Designing a minibinder against a Paenibacillus UPF0158 family protein

This site posed a problem of mixed chemistry: exposed hydrophobic side chains lay among acidic and basic ones, and a single small protein had to fit against all three. The target was a UPF0158 family protein from Paenibacillus, possibly one domain of it, and the binder was a 64-residue minibinder with two helices joined by an acidic loop. All structures and binding outcomes here came from computational prediction, not measurement.

Target sequence: MTERQWDELVATPAFRMDEMSYFLNVETGEIAMLPDDDPREEDEELRLEIAEELYGVYYRVPHLDLDERYNQMCQFTLTVPSGKLRTKLERALSAEHKVLRKFKNALAEDKAELERYHAVVEEANRERVRGWLESIGVRAVVVR

Starting binder: QPPTPAQQAIYAFEAFLDELRNQGILPPEDEEDDEDMTDEEYKAGKKLARDLIYAFLKFLKTLP

Co-folded model of the target and the binder:
Amino acid sequence: MTERQWDELVATPAFRMDEMSYFLNVETGEIAMLPDDDPREEDEELRLEIAEELYGVYYRVPHLDLDERYNQMCQFTLTVPSGKLRTKLERALSAEHKVLRKFKNALAEDKAELERYHAVVEEANRERVRGWLESIGVRAVVVR
Amino acid sequence: QPPTPAQQAIYAFEAFLDELRNQGILPPEDEEDDEDMTDEEYKAGKKLARDLIYAFLKFLKTLP
């Protein structure tokens, strides 16, 4: 896999909220994208190919579920020094509605902590993807 | 490690989607509805988010 393919694979699980499914072609390293609930004519051949080759050439990329996203946000917040930002993040995580939006809006006020959050989440997601690839017997080689 | 060009594009795109959510154009990503939107607005916003993500991921494939 190239570095771009790897970065795409690591980021893809977070884009699931719009009812898309993602499939890794283990022969090419490319990701195929299919909407779950609004089939396009242009995707018909791809849908048939994936259905025929599922668990041989194509593997569905697992989603990063909301519980895991919340856990990542909680763990990050515990590392933020006591102060205004940490209080805002804790309040966002305790909200009844729109938790992710409130968390991201608060974090965006501090560019250094936002960059640190991106790095922490990126590493966690790389480990998660590496474990998944091992579970399906795929050896990932990142081309630099 | 510094972010790669693909990672930078991904973070910028995520920020763009979040701004659309703040403007009420896209629905929240962690809820099945939004009391500030009609069902029609919610469904249209979900479709828009999907179309934007699809187009962005196609753009990512053009990067080296």
């Amino acid at each position: 896999m190239t570095e771009r393919q790897w970065d795409e694979l690591v980021a893809t699980p977070a884009f699931r909220m719009d009812e898309m499914s993602y499939f890794l072609n283990v022969e090419t390293g490319e990701i195929a994208m299919l909407p779950d609930d609004d089939p396009r004519e242009e995707d018909e051949e791809l849908r048939l190919e994936i259905a025929e080759e599922l668990y041989g050439v194509y593997y569905r990329v697992p989603h990063l579920d909301l519980d895991e996203r919340y856990n990542q946000m909680c763990q990050f917040t515990l590392t933020v020094p006591s102060g205004k930002l940490r209080t805002k993040l804790e309040r966002a995580l305790s909200a009844e509605h729109k938790v992710l939006r409130k968390f991201k809006n608060a974090l965006a006020e501090d560019k250094a902590e936002l960059e640190r959050y991106h790095a922490v989440v990126e590493e966690a997601n790389r480990e998660r993807v590496r474990g998944w690839l091992e579970s399906i017997g795929v050896r990932a080689v990142v081309v630099r | 490690q510094p972010p790669t060009p693909a990672q930078q594009a991904i973070y910028a795109f995520e920020a763009f989607l979040d701004e659309l959510r703040n403007q009420g154009i896209l629905p929240p990503e962690d809820e099945e509805d939004d009391e500030d939107m009609t069902d029609e607005e919610y469904k249209a916003g979900k479709k828009l988010a999907r179309d934007l993500i699809y187009a962005f991921l196609k753009f990512l494939k053009t990067l080296p």

Each design added mutations to the current lead, initially the starting binder, and was compared with it. Mutated positions are always the binder's, and their partners are marked as the target's.

F13→I with A49→L was predicted to leave binding about the same. In the first helix, I13 lay against target F15 as the phenylalanine had, while L49 in the second helix reached target M17. That added hydrophobic contact brought no net gain, and neither mutation was kept.

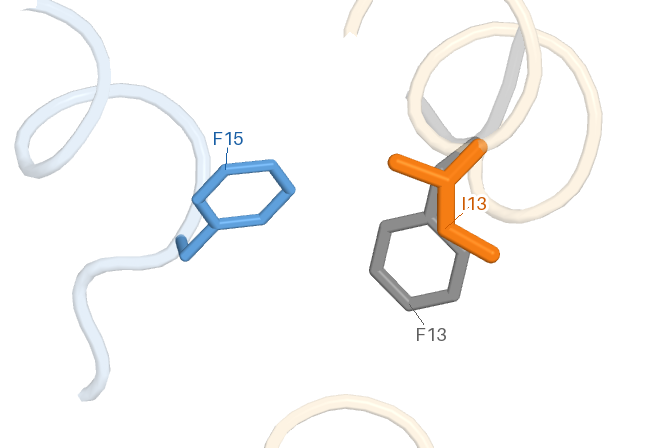
F13→I beside target F15, with the old side chain in gray, the new one in orange and the target in blue. Here and below, any dashes link polar atoms that lie close in one sampled model; a bond that most other predictions lack is treated as absent in the text.

R21→K with D34→N also made little predicted difference and was set aside. K21, in the first helix, stayed positive but lost arginine's backbone hydrogen bond with target R101. In the loop, N34 gave up a salt bridge to target K98, although binder D33 moved in, perhaps compensating.

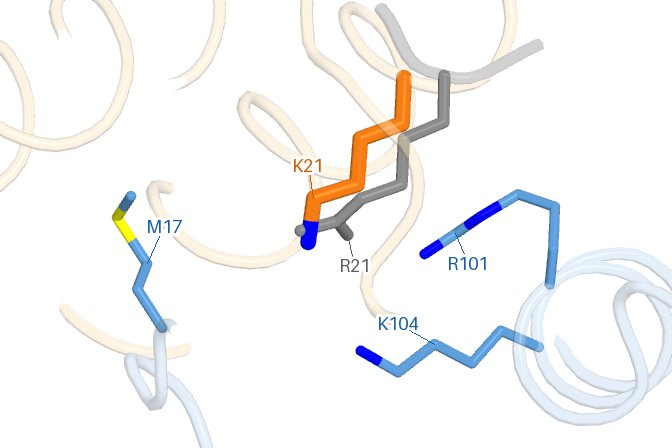
R21→K with target M17, R101 and K104.

K47→Y and R50→A, both in the second helix, were predicted to bind about as well as the current lead, which stayed. Y47 settled against target D38. A50 lost most of arginine's contact with target M20 and P35, but also removed a positive charge near target R40, so the effects may have offset each other.

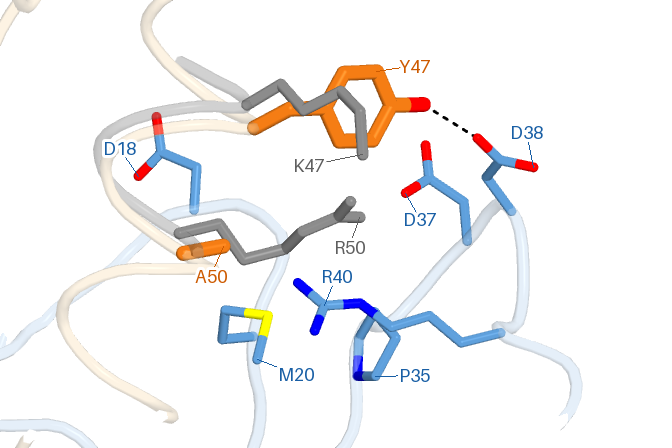
R50→A and K47→Y with target M20, P35, D38 and R40.

Combining I10→L, F13→Y, E29→D and K58→L was predicted to impair binding severely, and all were discarded. I10 and F13 had rested on target F15, loop residue E29 had formed salt bridges with target R69 and K104, and K58 had lacked a stable partner. A shorter acid might not span those bridges, but no reliable bound arrangement emerged to show which mutation mattered.

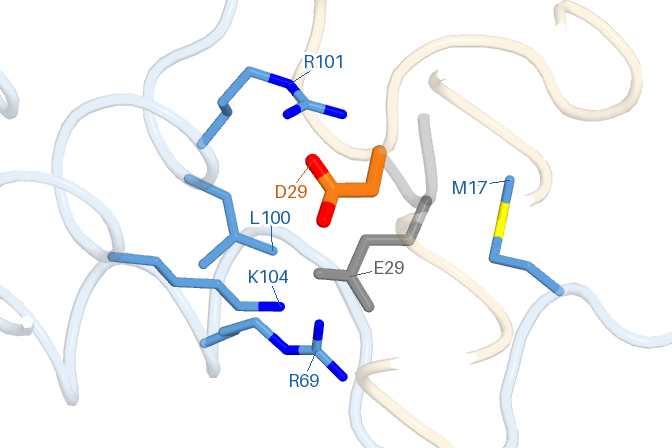
E29→D with target R69, L100 and K104.

E29→K, D30→L, L57→R and L60→W gave a design predicted to bind worse, so the current lead held. K29 put a positive charge beside target R69 and K104, and L30 lost aspartate's hydrogen bonds to target Y70 and the backbone of target V99 and L100. In the second helix, R57 gained a salt bridge to target E8 and W60 reached target R4, apparently too little to offset the loop's losses.

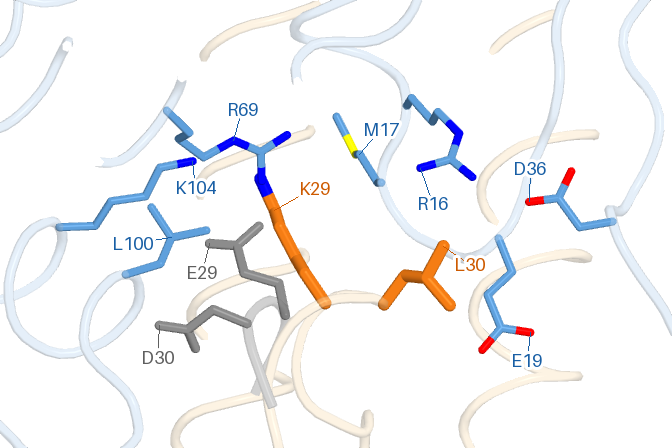
E29→K and D30→L with target M17, R69, L100 and K104.

Predicted binding hardly moved with Y11→W and Y54→W, which were not retained. W11, in the first helix, lost contact with target H118. W54, in the second, left target R40 but still covered target M20 and M33, suggesting that either aromatic ring could serve on those methionines.

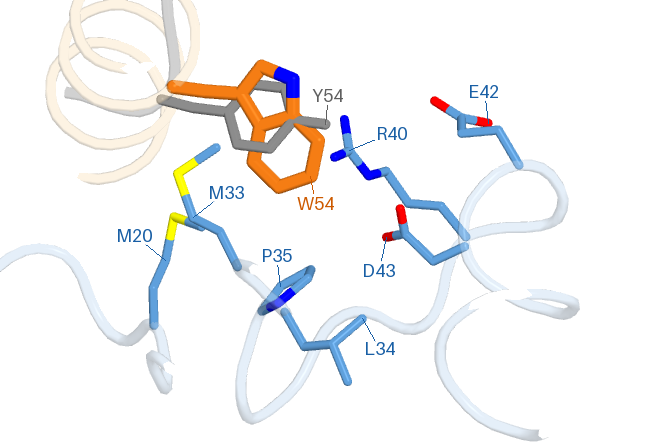
Y54→W with target M20, M33 and R40.

R50→Q with L57→A was likewise predicted to be roughly neutral and was dropped. Q50 kept contact with target M20 and hydrogen-bonded to the backbone of target E19. A57 still touched target M33 but no longer target Y22, so a large side chain seemed unnecessary there.

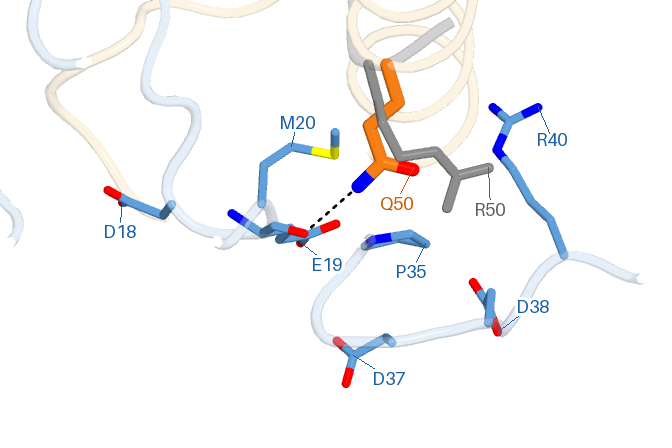
R50→Q with target E19, M20, P35 and R40.

D36→R with L63→M left predicted binding essentially unchanged, and the current lead remained. R36 replaced a salt bridge to target K98 with like charges near target K98 and R101, while position 63 only grazed target R4 either way. Tolerance of this reversal suggested that not every loop acid mattered equally.

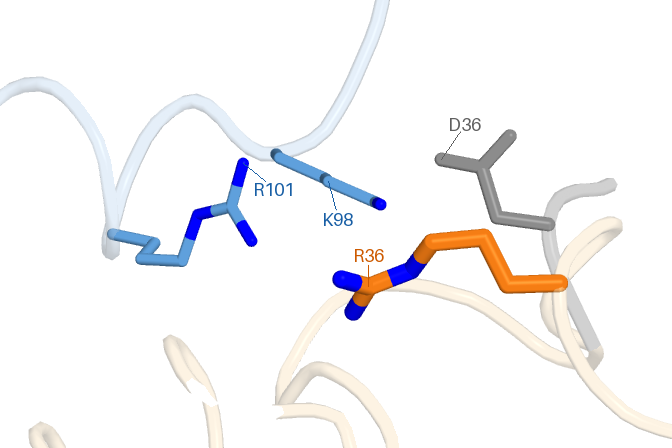
D36→R with target K98 and R101.

A6→Y, N22→L, P28→Q and I53→N together were predicted to impair binding and were rejected. A6 had touched target D7, N22 had hydrogen-bonded to target N105, P28 had met target K98, and I53 had lain on target F15. Losing a hydrogen bond and putting an amide on a hydrophobic surface were plausible costs, but the model gave no dependable placement to examine.

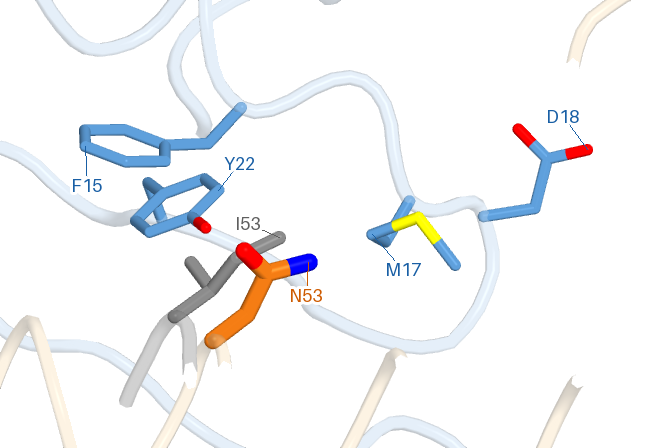
I53→N with target F15, M17 and D18.

D18→N with E41→Q was predicted to improve binding, and this design became the current lead. In the first helix, N18 stayed against target K104 but traded the salt bridge for a hydrogen bond to target N105. An amide can both donate and accept hydrogen bonds, which may have suited that neighbor. Position 41 had no lasting target contact before or after, though its contribution was not tested separately.

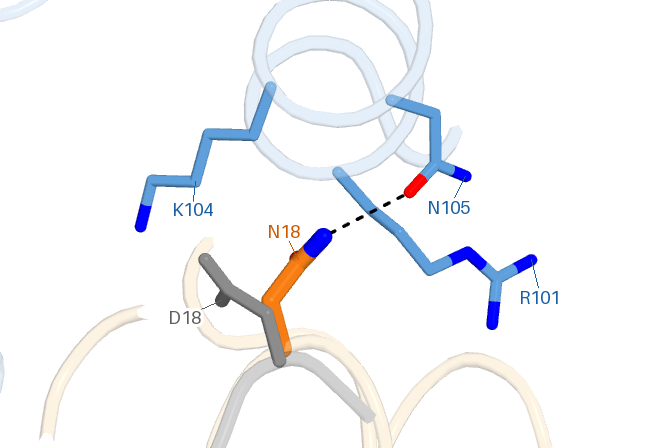
D18→N with target R101, K104 and N105.

N18→F with I53→L was predicted to bind worse and went no further. F18 lay against target K104 and N105 but could not supply the hydrogen bond. L53 kept isoleucine's contacts with target F15 and M17 and added target M33, making the lost polar interaction the likelier cost.

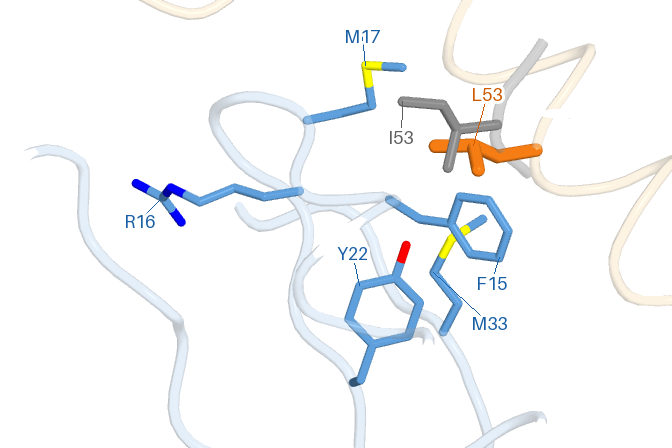
I53→L with target F15, M17 and M33.

E14→M with L57→R was also predicted to impair binding, leaving the current lead in place. Position 14, in the first helix, shifted from target F15 to target A14. R57 left target M33, formed a salt bridge with target E8 and hydrogen-bonded to target T12. Holding a charge against target F15 and Y22 may have cost more than those bonds repaid.

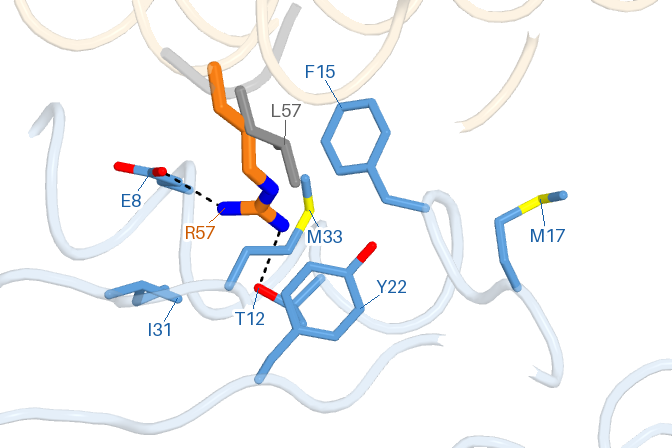
L57→R with target E8, T12, F15, Y22 and M33.

With P28→D and A49→L, the binder was predicted to bind better, and both mutations entered the current lead. Proline had merely touched target K98, whereas D28 formed salt bridges with target K98 and R101. L49 again reached target M17. Because that contact had brought no net gain alongside F13→I, the new loop acid was the likelier contributor.

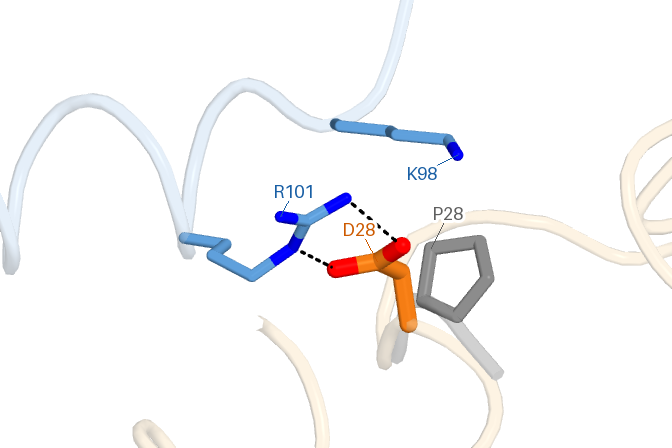
P28→D with target K98 and R101.

N22→D with Y54→R was predicted to impair binding and was discarded. D22 kept the hydrogen bond to target N105 and gained a salt bridge to target R101. R54 paired with target D43, but lost tyrosine's contact with target M20 and brought positive charge near target R40. Those drawbacks may have outweighed the new salt bridges.

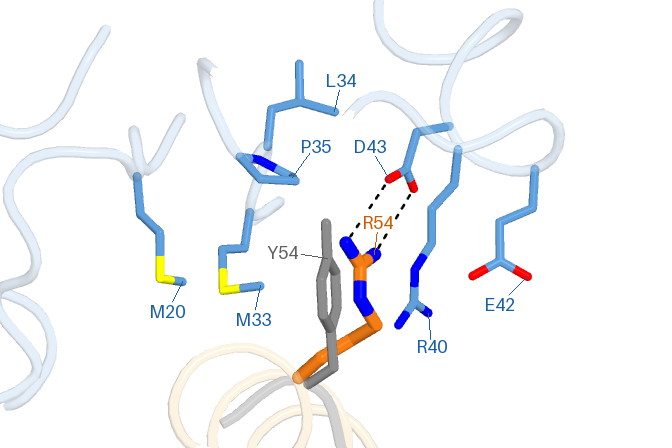
Y54→R with target M20, M33, R40 and D43.

Q1→G, E14→D, D33→P and L57→M were together predicted to improve binding, and all joined the current lead. D14 exchanged contact with target F15 for a salt bridge to target K104, arguably a better setting for an acid. M57 stayed against target E8 and Y22 but left target M33. Positions 1 and 33 had no persistent partners, though proline might have stiffened the loop. No mutation could be credited alone.

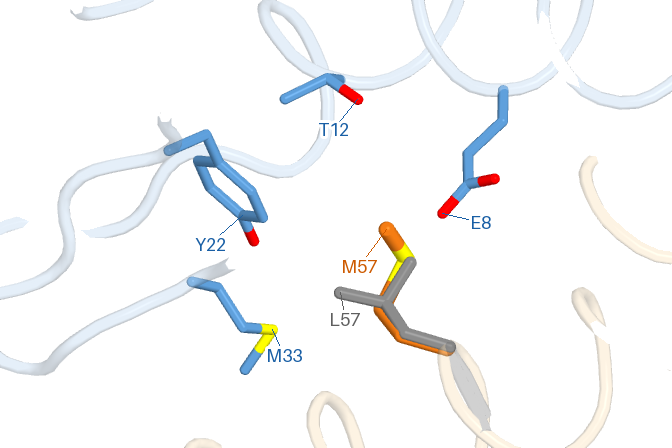
L57→M with target E8, Y22 and M33.

R21→H with R50→F was predicted to bind far worse and was rejected. H21 removed a like charge near target K104 and made a backbone hydrogen bond with target R101. F50 spread across target M17, M20, M33 and P35, but lost the bonds arginine had by then formed with target D38. Binder N18, N22 and D28 also lost interactions with target R101. Since alanine and glutamine had been tolerated at position 50 earlier, the bulky ring may have shifted the binder, though the contacts did not clearly explain so large a drop.

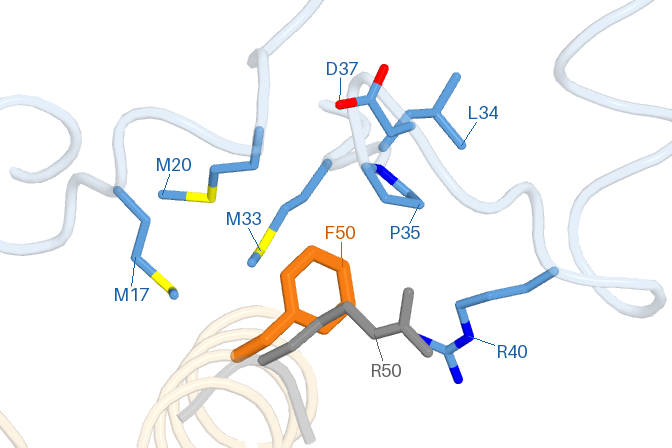
R50→F with target M17, M20, M33, P35 and R40.

E29→F with D30→Y was predicted to impair binding, and the current lead stood. F29 touched target L66 and L100 but forfeited the salt bridges to target R69 and K104. Y30 lost the hydrogen bonds to target Y70 and the backbone of target V99. Aromatic bulk apparently could not replace these carboxylates.

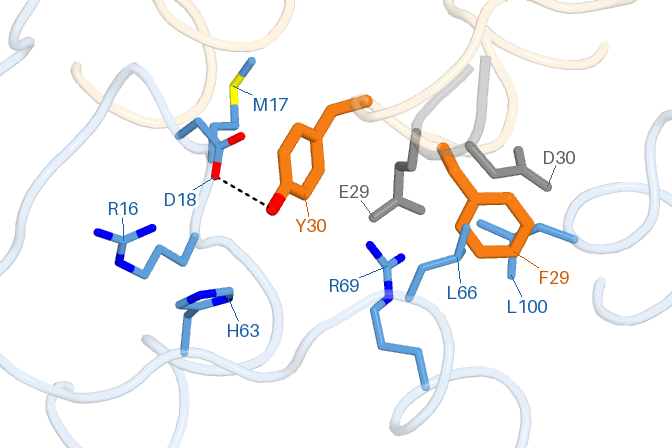
E29→F and D30→Y with target L66, R69 and L100.

The best design overall carried Q1→G, E14→D, D18→N, P28→D, D33→P, E41→Q, A49→L and L57→M. It was predicted to bind far better than the starting binder, with a confidently modelled interface.

Final binder: GPPTPAQQAIYAFDAFLNELRNQGILPDEDEEPDEDMTDEQYKAGKKLLRDLIYAFMKFLKTLP

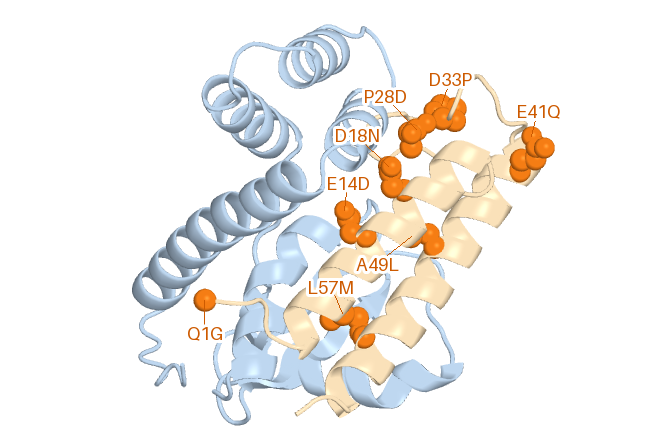
The final complex, with the target in pale blue, the binder in pale orange and side chains that differ from the start as orange spheres.

The predictions favor a binder that meets the target's basic patch with well-placed acids: D28 at target K98 and R101, E29 at target R69 and K104, D14 at target K104, and D30 hydrogen-bonding to target Y70 and nearby backbone. They favor amides at binder positions 18 and 22, facing target N105. Over target F15, M17, M20, Y22 and M33, they favor hydrophobic side chains at binder positions 10, 13, 49, 53 and 57, with an aromatic ring at 54.

Because mutations came in groups, the cautions are inferences. The predictions argue against replacing the binder's acids at 29 and 30, putting arginine at 54 or 57, or putting phenylalanine at 18 or 50. Extra contacts alone did not reliably improve predicted binding, so each side chain should match the chemistry of the surface it meets.